Engineer: The target is the STAS/SEC14 domain-containing protein from Methylomonas, possibly just one domain of it: MGYGLKWERIGVVKKFTEKVNDTEFMAATEDVQNNPNFGSILFVINDFSEVNDFEVTPPIIKAYFASVADAYRVNDKVKIAFITQDRELEAQINTFVHSSPLPYRSRVFKSVSEARNWCKGPKFKSP

The starting minibinder is: DDEDRYLRRLIRDARELREFVERIRRKAEREGTPEAYATLAYYERWYGRMVRLIRRAARRARRRR

Structure prediction before any mutation:
Amino acid sequence: MGYGLKWERIGVVKKFTEKVNDTEFMAATEDVQNNPNFGSILFVINDFSEVNDFEVTPPIIKAYFASVADAYRVNDKVKIAFITQDRELEAQINTFVHSSPLPYRSRVFKSVSEARNWCKGPKFKSP
Amino acid sequence: DDEDRYLRRLIRDARELREFVERIRRKAEREGTPEAYATLAYYERWYGRMVRLIRRAARRARRRR
Repeated sequence: MGYGLKWERIGVVKKFTEKVNDTEFMAATEDVQNNPNFGSILFVINDFSEVNDFEVTPPIIKAYFASVADAYRVNDKVKIAFITQDRELEAQINTFVHSSPLPYRSRVFKSVSEARNWCKGPKFKSP
Repeated sequence: DDEDRYLRRLIRDARELREFVERIRRKAEREGTPEAYATLAYYERWYGRMVRLIRRAARRARRRR
């Protein structure tokens, strides 16, 4: 409801506006992950740039990153980006990214343009 | 090692999520609305996903040995 999906040839942008809570975030996530094309996309962008009330709770954020880690085992090309200019939200997201099992596959950017460049850029170099 | 650490984290996070889901269930029971139960269904599905992730991670940890 409070989000839109923009499917592109090789990825998807989830754009949230104003307020995002657990159910909106879960709905958007399921909408993407249940799409038949999910296995073949190279990026998912979570765009929070117009969000001023971020209410997704830590249990759901943790469950999200657990599911992303599992998705990388099936589709090892997909990259996950988050867009925000809010320094506190950036720090919160980075806490979960850095504690995830595959932190180099997720990253925070200030703009969708930067995120697209990263998502379409050089392949993963994982140890 | 990394897989054992990941598995322990999944189990901890799943317990936290389960406790949260129980609070959401109690709230849905108080409200009794279709919207509250639809909300609960999202949380229950995400808990189920965590359980499946734990099963997969446990299998990988066993094979690695």

Analyst: All structures and binding changes discussed here are computational predictions, and none is confirmed by measurement.

Engineer: What happens when the binder takes M50W/R56Y?

Analyst: The pair is predicted to be severely damaging. In the starting design, our template, Met50 on helix 2 lies against target Ala63 and Ala66, and Arg56 forms a salt bridge with target Asp70. Tryptophan may be too bulky there, but the candidate has no reliable pose, so the cause stays uncertain.

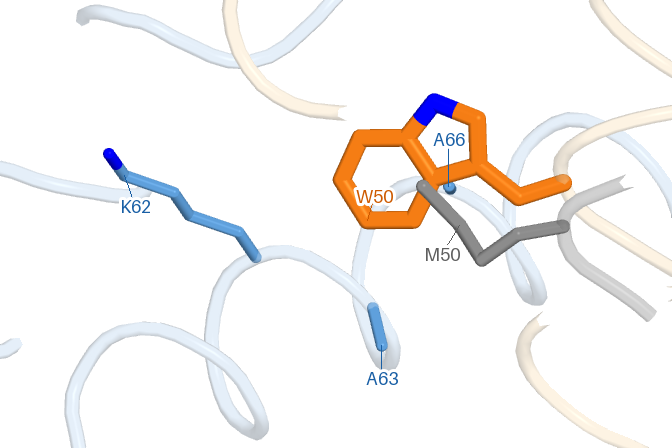
M50W near target Lys62, Ala63 and Ala66, with the old side chain gray, the new one orange and target residues blue. In every panel, a dashed line is a polar contact in that particular model; some don't hold up in repeat predictions, and the text doesn't count them.

Engineer: How about Y6L/R9E/Y43D/R49N?

Analyst: This candidate is predicted to bind far more weakly, and cannot be placed with confidence. The template's Tyr6 rests on target Ala69 and Pro101, while Arg9, Tyr43 and Arg49 hydrogen-bond to target Ser99, Asp22 and Gln33, respectively. Asp43 would put a negative charge near Asp22, one plausible problem among four changes.

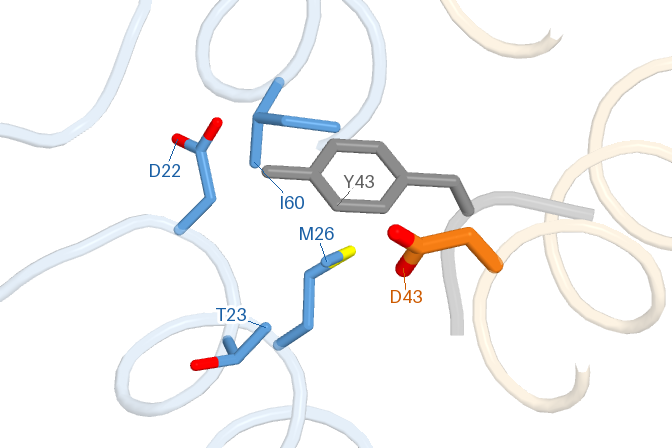
Y43D overlaid on the template's pose, with target Asp22, Thr23, Met26 and Ile60.

Engineer: And R9Q/D13V/Y42F/A57G?

Analyst: A large loss of binding is predicted. On helix 1, Gln9 trades the hydrogen bonds to target Ser99 for contact with Pro101, and Val13 adds target Ala63 to Lys62. Phe42 shifts from target Ala27 and Glu30 toward Thr23. Position 57 makes no lasting contact, though glycine could destabilize helix 2.

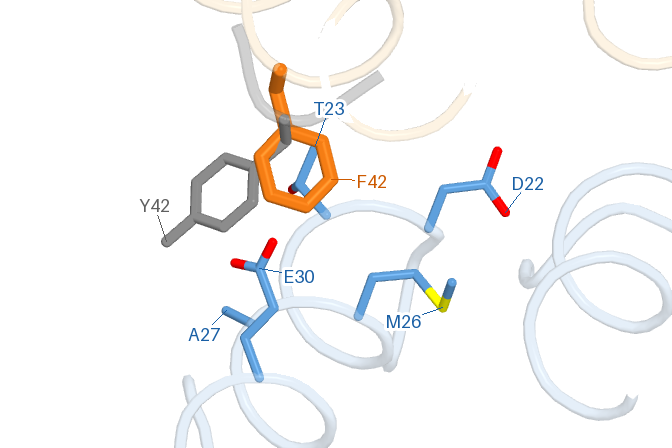
Y42F beside target Asp22, Thr23, Met26, Ala27 and Glu30.

Engineer: What does R9H/D13T do?

Analyst: It is predicted to be strongly damaging. His9 touches target Pro101 but leaves Ser99, while Thr13 meets target Lys62 and Ala63. The binder's Trp46 also loses target Ile60. Perhaps histidine offers too little in return for arginine's hydrogen bonds.

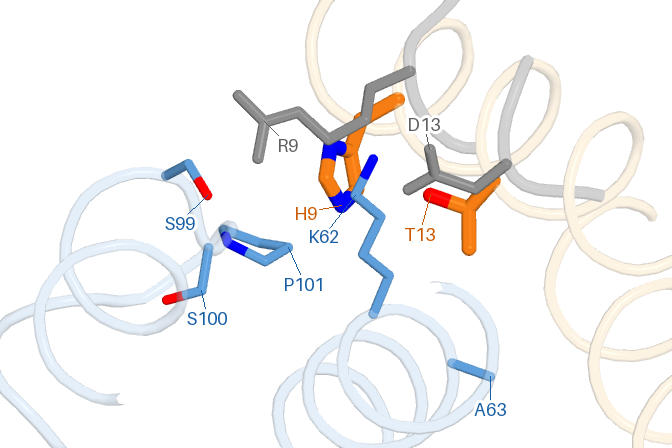
R9H/D13T with target Lys62, Ala63, Ser99, Ser100 and Pro101.

Engineer: What about F20L/Y42F?

Analyst: These mutations are predicted to be advantageous, and the candidate becomes the template. Leu20 keeps target Pro59 and releases Thr57, while the binder's Leu17 replaces Glu16 against that proline. Phe42 retains target Met26, Ala27 and Glu30, so the hydroxyl looks dispensable. The smaller leucine may let helix 1 settle better, though neither mutation is isolated.

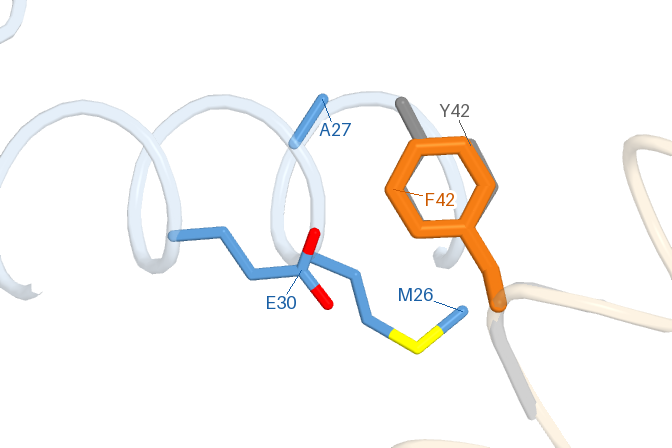
Y42F against target Met26, Ala27 and Glu30.

Engineer: How does R9Y/D13T fare?

Analyst: It is predicted to be tolerated, with no clear gain, so the template stays. Tyr9 gives up target Ser99, hydrogen-bonds to the Lys62 backbone and packs against Lys62, Ala66, Ser100 and Pro101. Thr13 adds target Ala63. Losses elsewhere may offset this: binder Leu17, Thr39 and Trp46 part from target Pro59, Thr23 and Tyr64, respectively.

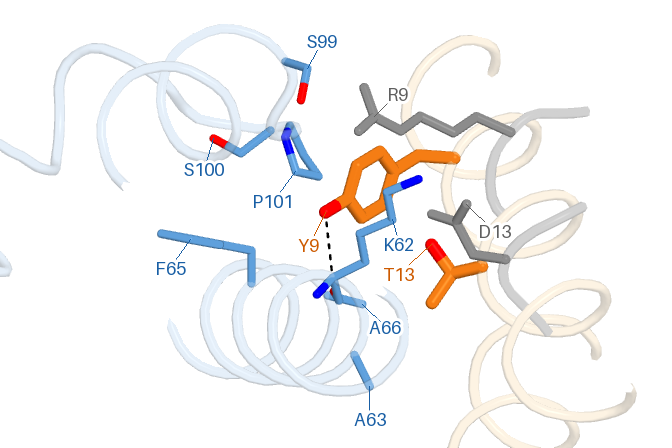
R9Y/D13T among target Lys62, Ala63, Phe65, Ala66, Ser99, Ser100 and Pro101.

Engineer: Suppose we make L17F/Y43A/R49K/L53M.

Analyst: Much weaker binding is predicted, and no dependable pose emerges. Alanine cannot reproduce Tyr43's hydrogen bond to target Asp22 or its cover over Met26 and Ile60. However, the other mutations alter residues touching target Pro59, Gln33 and Asp70, so blame cannot be assigned.

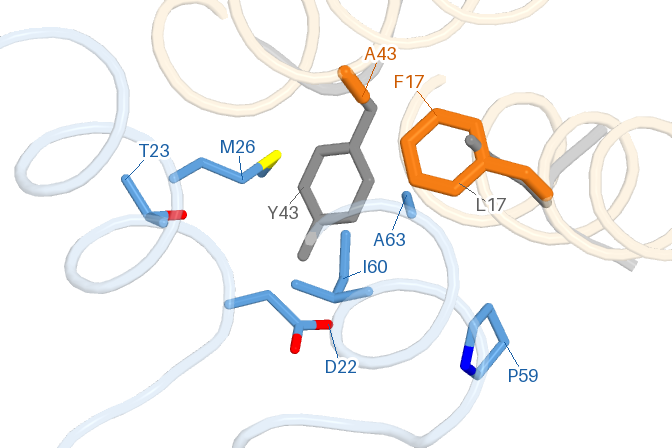
L17F/Y43A with target Asp22, Thr23, Met26, Pro59, Ile60 and Ala63.

Engineer: Where does D13E/E16Q/R56Q/R60W land?

Analyst: It is predicted to bind more weakly. Glu13 stays on target Lys62, but Gln16 reduces a salt bridge with that lysine to a hydrogen bond. Gln56 only grazes target Asp70, and Trp60 finds no stable partner. Losing both charge pairs together may explain the decline.

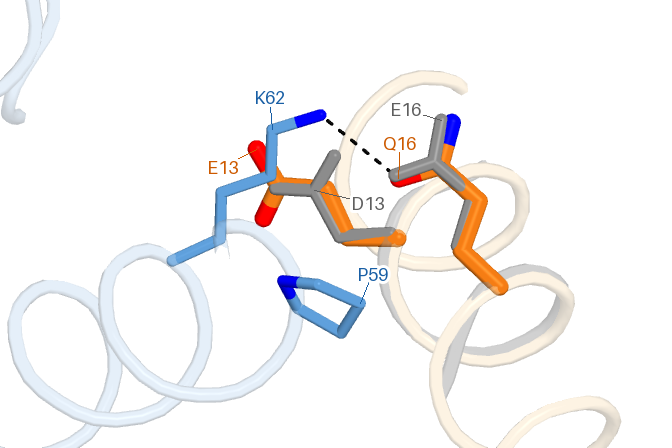
E16Q/D13E near target Pro59 and Lys62.

Engineer: What comes of R9L/Y43Q/W46H/R56N?

Analyst: The set is predicted to be highly damaging, leaving no trustworthy pose. The template's Trp46 spans target Met26, Thr29, Ile60, Ala63 and Tyr64 and hydrogen-bonds to Glu30. Shrinking it and Tyr43 probably uncovers this largely hydrophobic patch, while arginine contacts with target Ser99 and Asp70 are also removed.

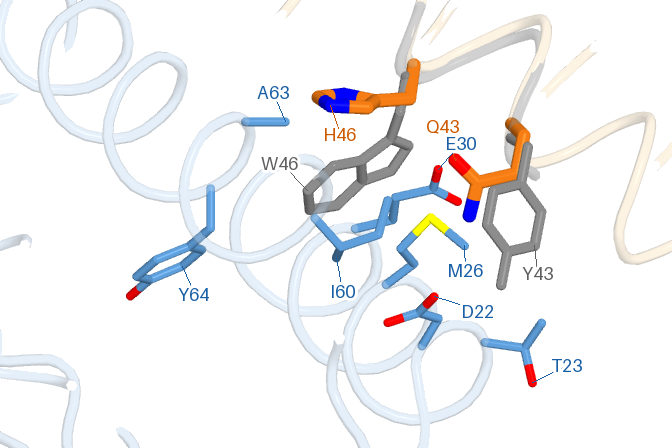
W46H/Y43Q overlaid on the template's pose, with target Asp22, Thr23, Met26, Glu30, Ile60, Ala63 and Tyr64.

Engineer: And D13I/R23A/T39S/R56A?

Analyst: Binding is predicted to weaken. Ile13 adds target Ala63, but Ser39 hardly reaches target Thr23, Ala56 drops the bridge to target Asp70, and binder Leu17 leaves target Pro59. Binder position 23 has no persistent contact either way. No single cause stands out.

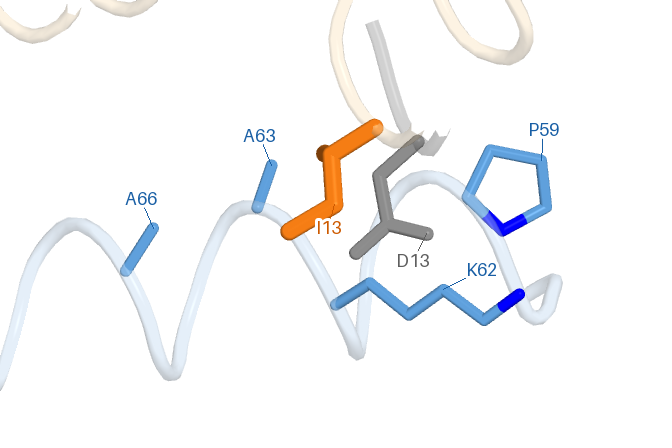
D13I beside target Pro59, Lys62, Ala63 and Ala66.

Engineer: What about R9Y/D13T/E19P/T39S?

Analyst: This candidate is predicted to bind more tightly and is carried forward as the template. Tyr9 again lies between target Lys62 and Pro101, and Thr13 reaches target Ala63. Ser39 now hydrogen-bonds to target Thr23, and binder Glu16 regains target Pro59. Since R9Y/D13T alone is neutral, the gain appears to need E19P, T39S or both. Pro19 has no steady target contact, and proline usually disturbs helices, so the contacts leave its role unexplained.

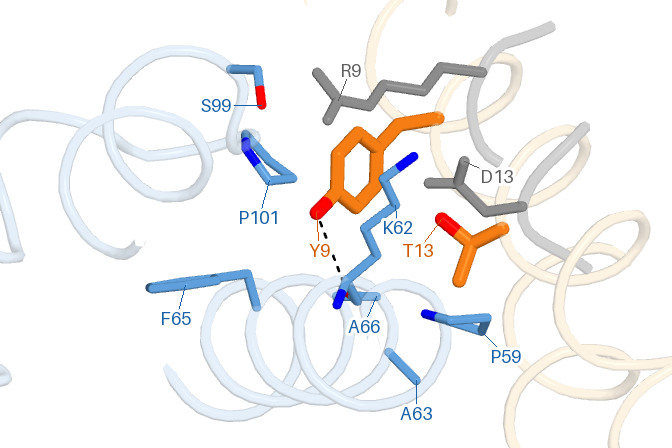
R9Y/D13T with target Pro59, Lys62, Ala63, Phe65, Ala66, Ser99 and Pro101.

Engineer: How does R45A/R60Y compare?

Analyst: It is predicted to be damaging. Ala45 cannot keep the salt bridge to target Glu30, and Tyr60 loses touch with target Arg73. Binder Glu3 also loses its bridge to Arg73, and Ser39 its bond to target Thr23. These polar losses seem to outweigh any relief from separating two arginines.

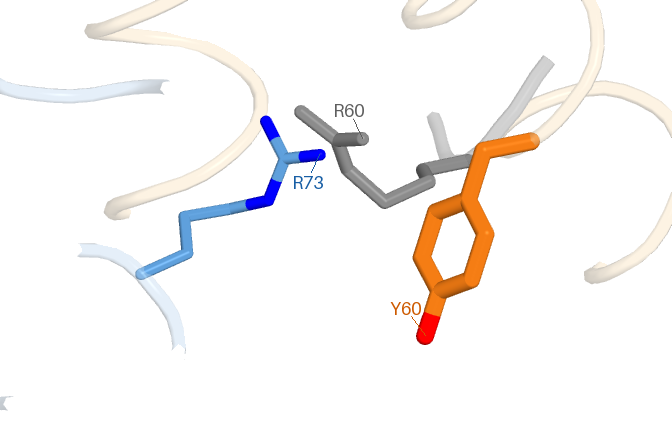
R60Y near target Arg73.

Engineer: What is the effect of R5Q/Y9D?

Analyst: Weaker binding is predicted. Arg5 only brushes target Ser100, so its loss probably matters less. Asp9 keeps neither the tyrosine's bond to the target Lys62 backbone nor its broad packing, which suggests that this site suits a large ring better than a short acid.

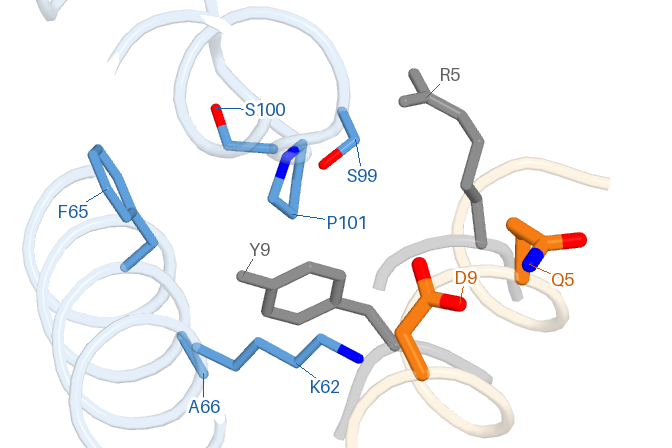
Y9D/R5Q with target Lys62, Phe65, Ala66, Ser99, Ser100 and Pro101.

Engineer: And E16Q/Y43L/R45Y/R60K?

Analyst: The combination is predicted to bind far more weakly. Gln16 and Tyr45 forfeit the salt bridges to target Lys62 and Glu30. Leu43 scarcely contacts target Ile60 and loses Asp22 and Met26, suggesting that hydrophobicity alone cannot replace tyrosine's reach and hydroxyl. Lys60 remains a positive charge near target Arg73.

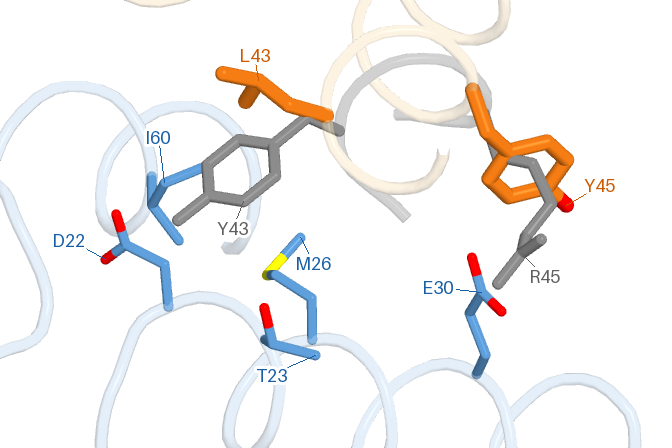
Y43L/R45Y beside target Asp22, Thr23, Met26, Glu30 and Ile60.

Engineer: What happens with S39T/R49E?

Analyst: The pair is predicted to be damaging. Thr39 does not keep the hydrogen bond to target Thr23, and Glu49 abandons target Gln33 and Ser67. Binder Trp46 shifts as well, leaving target Thr29 and Ala63. Glutamate may be too short, and poorly suited to a surface carrying Glu30 and Asp70.

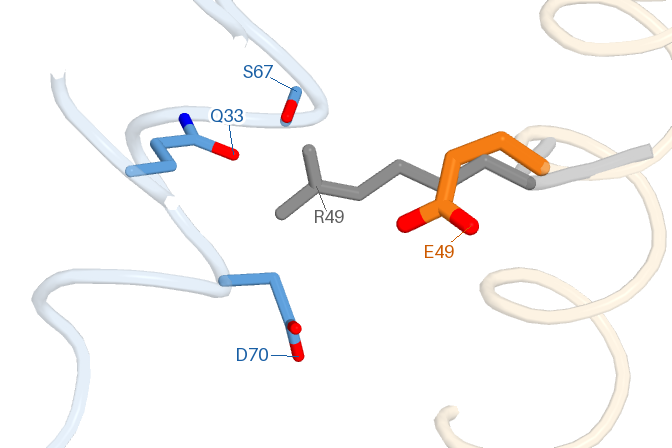
R49E near target Gln33, Ser67 and Asp70.

Engineer: How about L17M/F42M?

Analyst: Both together are predicted to be tolerated, with binding about level, and the template stands. Met17 keeps target Pro59 and adds Ala63. Met42 holds target Thr23, Met26 and Ala27 but loses Glu30, and binder Ser39 loses its hydrogen bond. Flexible hydrophobic side chains apparently serve at both sites.

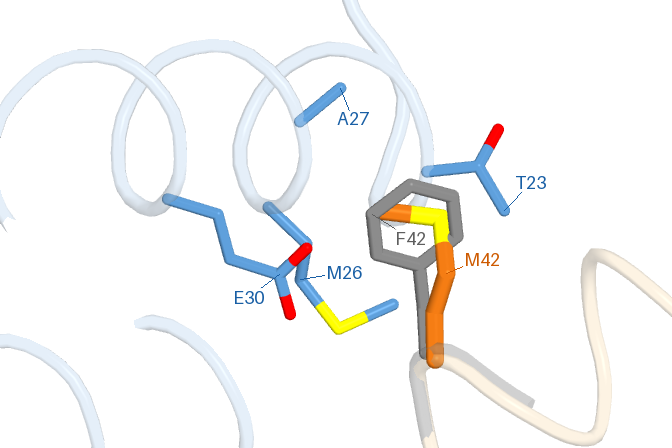
F42M against target Thr23, Met26, Ala27 and Glu30.

Engineer: What does L17T/R60L give?

Analyst: A steep drop in binding is predicted. Thr17 makes only glancing contact with target Pro59, and Leu60 leaves target Arg73. Binder Phe42 also slips off target Met26 and Glu30. Threonine is smaller, more polar and less helix-friendly than leucine, which may unsettle the packing, although R60L could contribute.

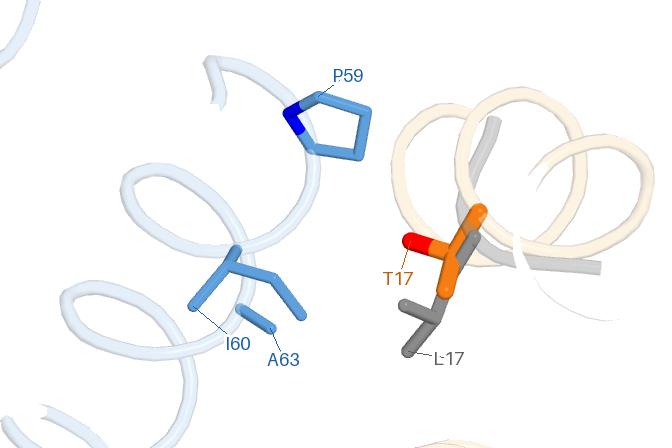
L17T with target Pro59, Ile60 and Ala63.

Engineer: And R56S/R60K?

Analyst: Essentially no change in binding is predicted, so the template is kept. Ser56 gives up the salt bridge to target Asp70, and Lys60 makes no sustained contact with target Arg73. That bridge therefore looks expendable, unless reduced repulsion compensates, and is unlikely alone to explain earlier losses involving Arg56.

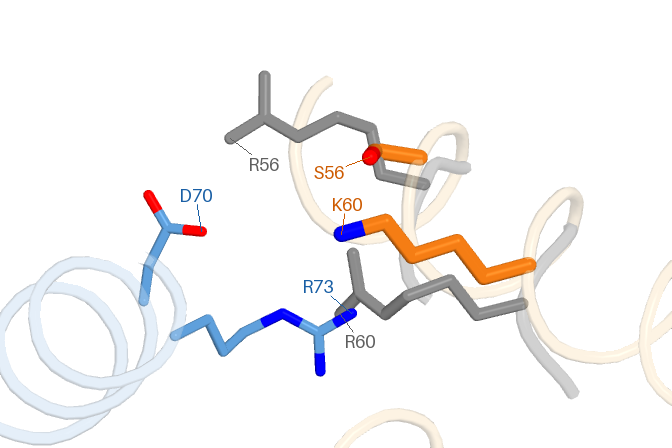
R60K/R56S near target Asp70 and Arg73.

Engineer: Which design comes out best overall?

Analyst: The one carrying R9Y/D13T/E19P/F20L/T39S/Y42F, which is predicted to bind far more tightly than the start, with a confidently modelled interface: DDEDRYLRYLIRTARELRPLVERIRRKAEREGTPEAYASLAFYERWYGRMVRLIRRAARRARRRR

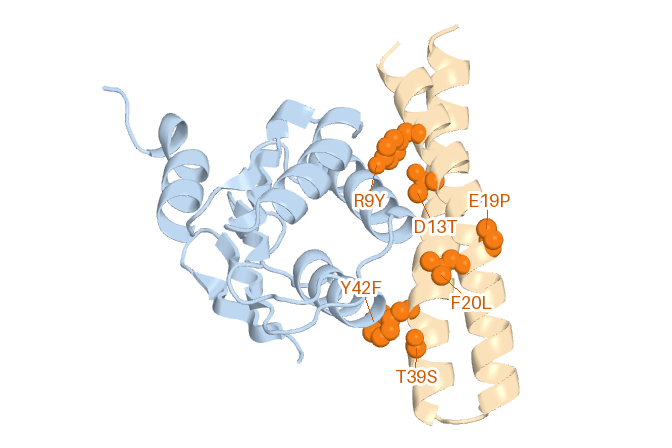
The final complex, with the target pale blue, the binder pale orange and side chains differing from the start as orange spheres.

Engineer: So what does this target want from a binder?

Analyst: The predictions favor an aromatic core on helix 2, with Tyr43 and Trp46 covering target Met26 and Ile60 while hydrogen-bonding to Asp22 and Glu30. Beside them, position 42 suits phenylalanine or methionine, and Met50 fits against target Ala63 and Ala66.

On helix 1, they favor Tyr6 and Tyr9 around target Pro101, Thr13 against Lys62 and Ala63, and medium-sized hydrophobic residues at 17 and 20 against Pro59. Tyr9 and Thr13 show a gain only alongside Pro19 and Ser39.

Around the edge, the favored polar pairs, binder residue first, are Glu3 with Arg73, Glu16 with Lys62, Ser39 with Thr23, Arg45 with Glu30 and Arg49 with Gln33. Positions 56 and 60 look more forgiving, accepting serine and lysine together.

The predictions argue against shrinking Tyr43 or Trp46, enlarging Met50, placing acids at 9, 43 or 49, putting threonine at 17, or removing the charges at 16 and 45. Each of these warnings comes from candidates with several mutations, so the individual effects remain inferences.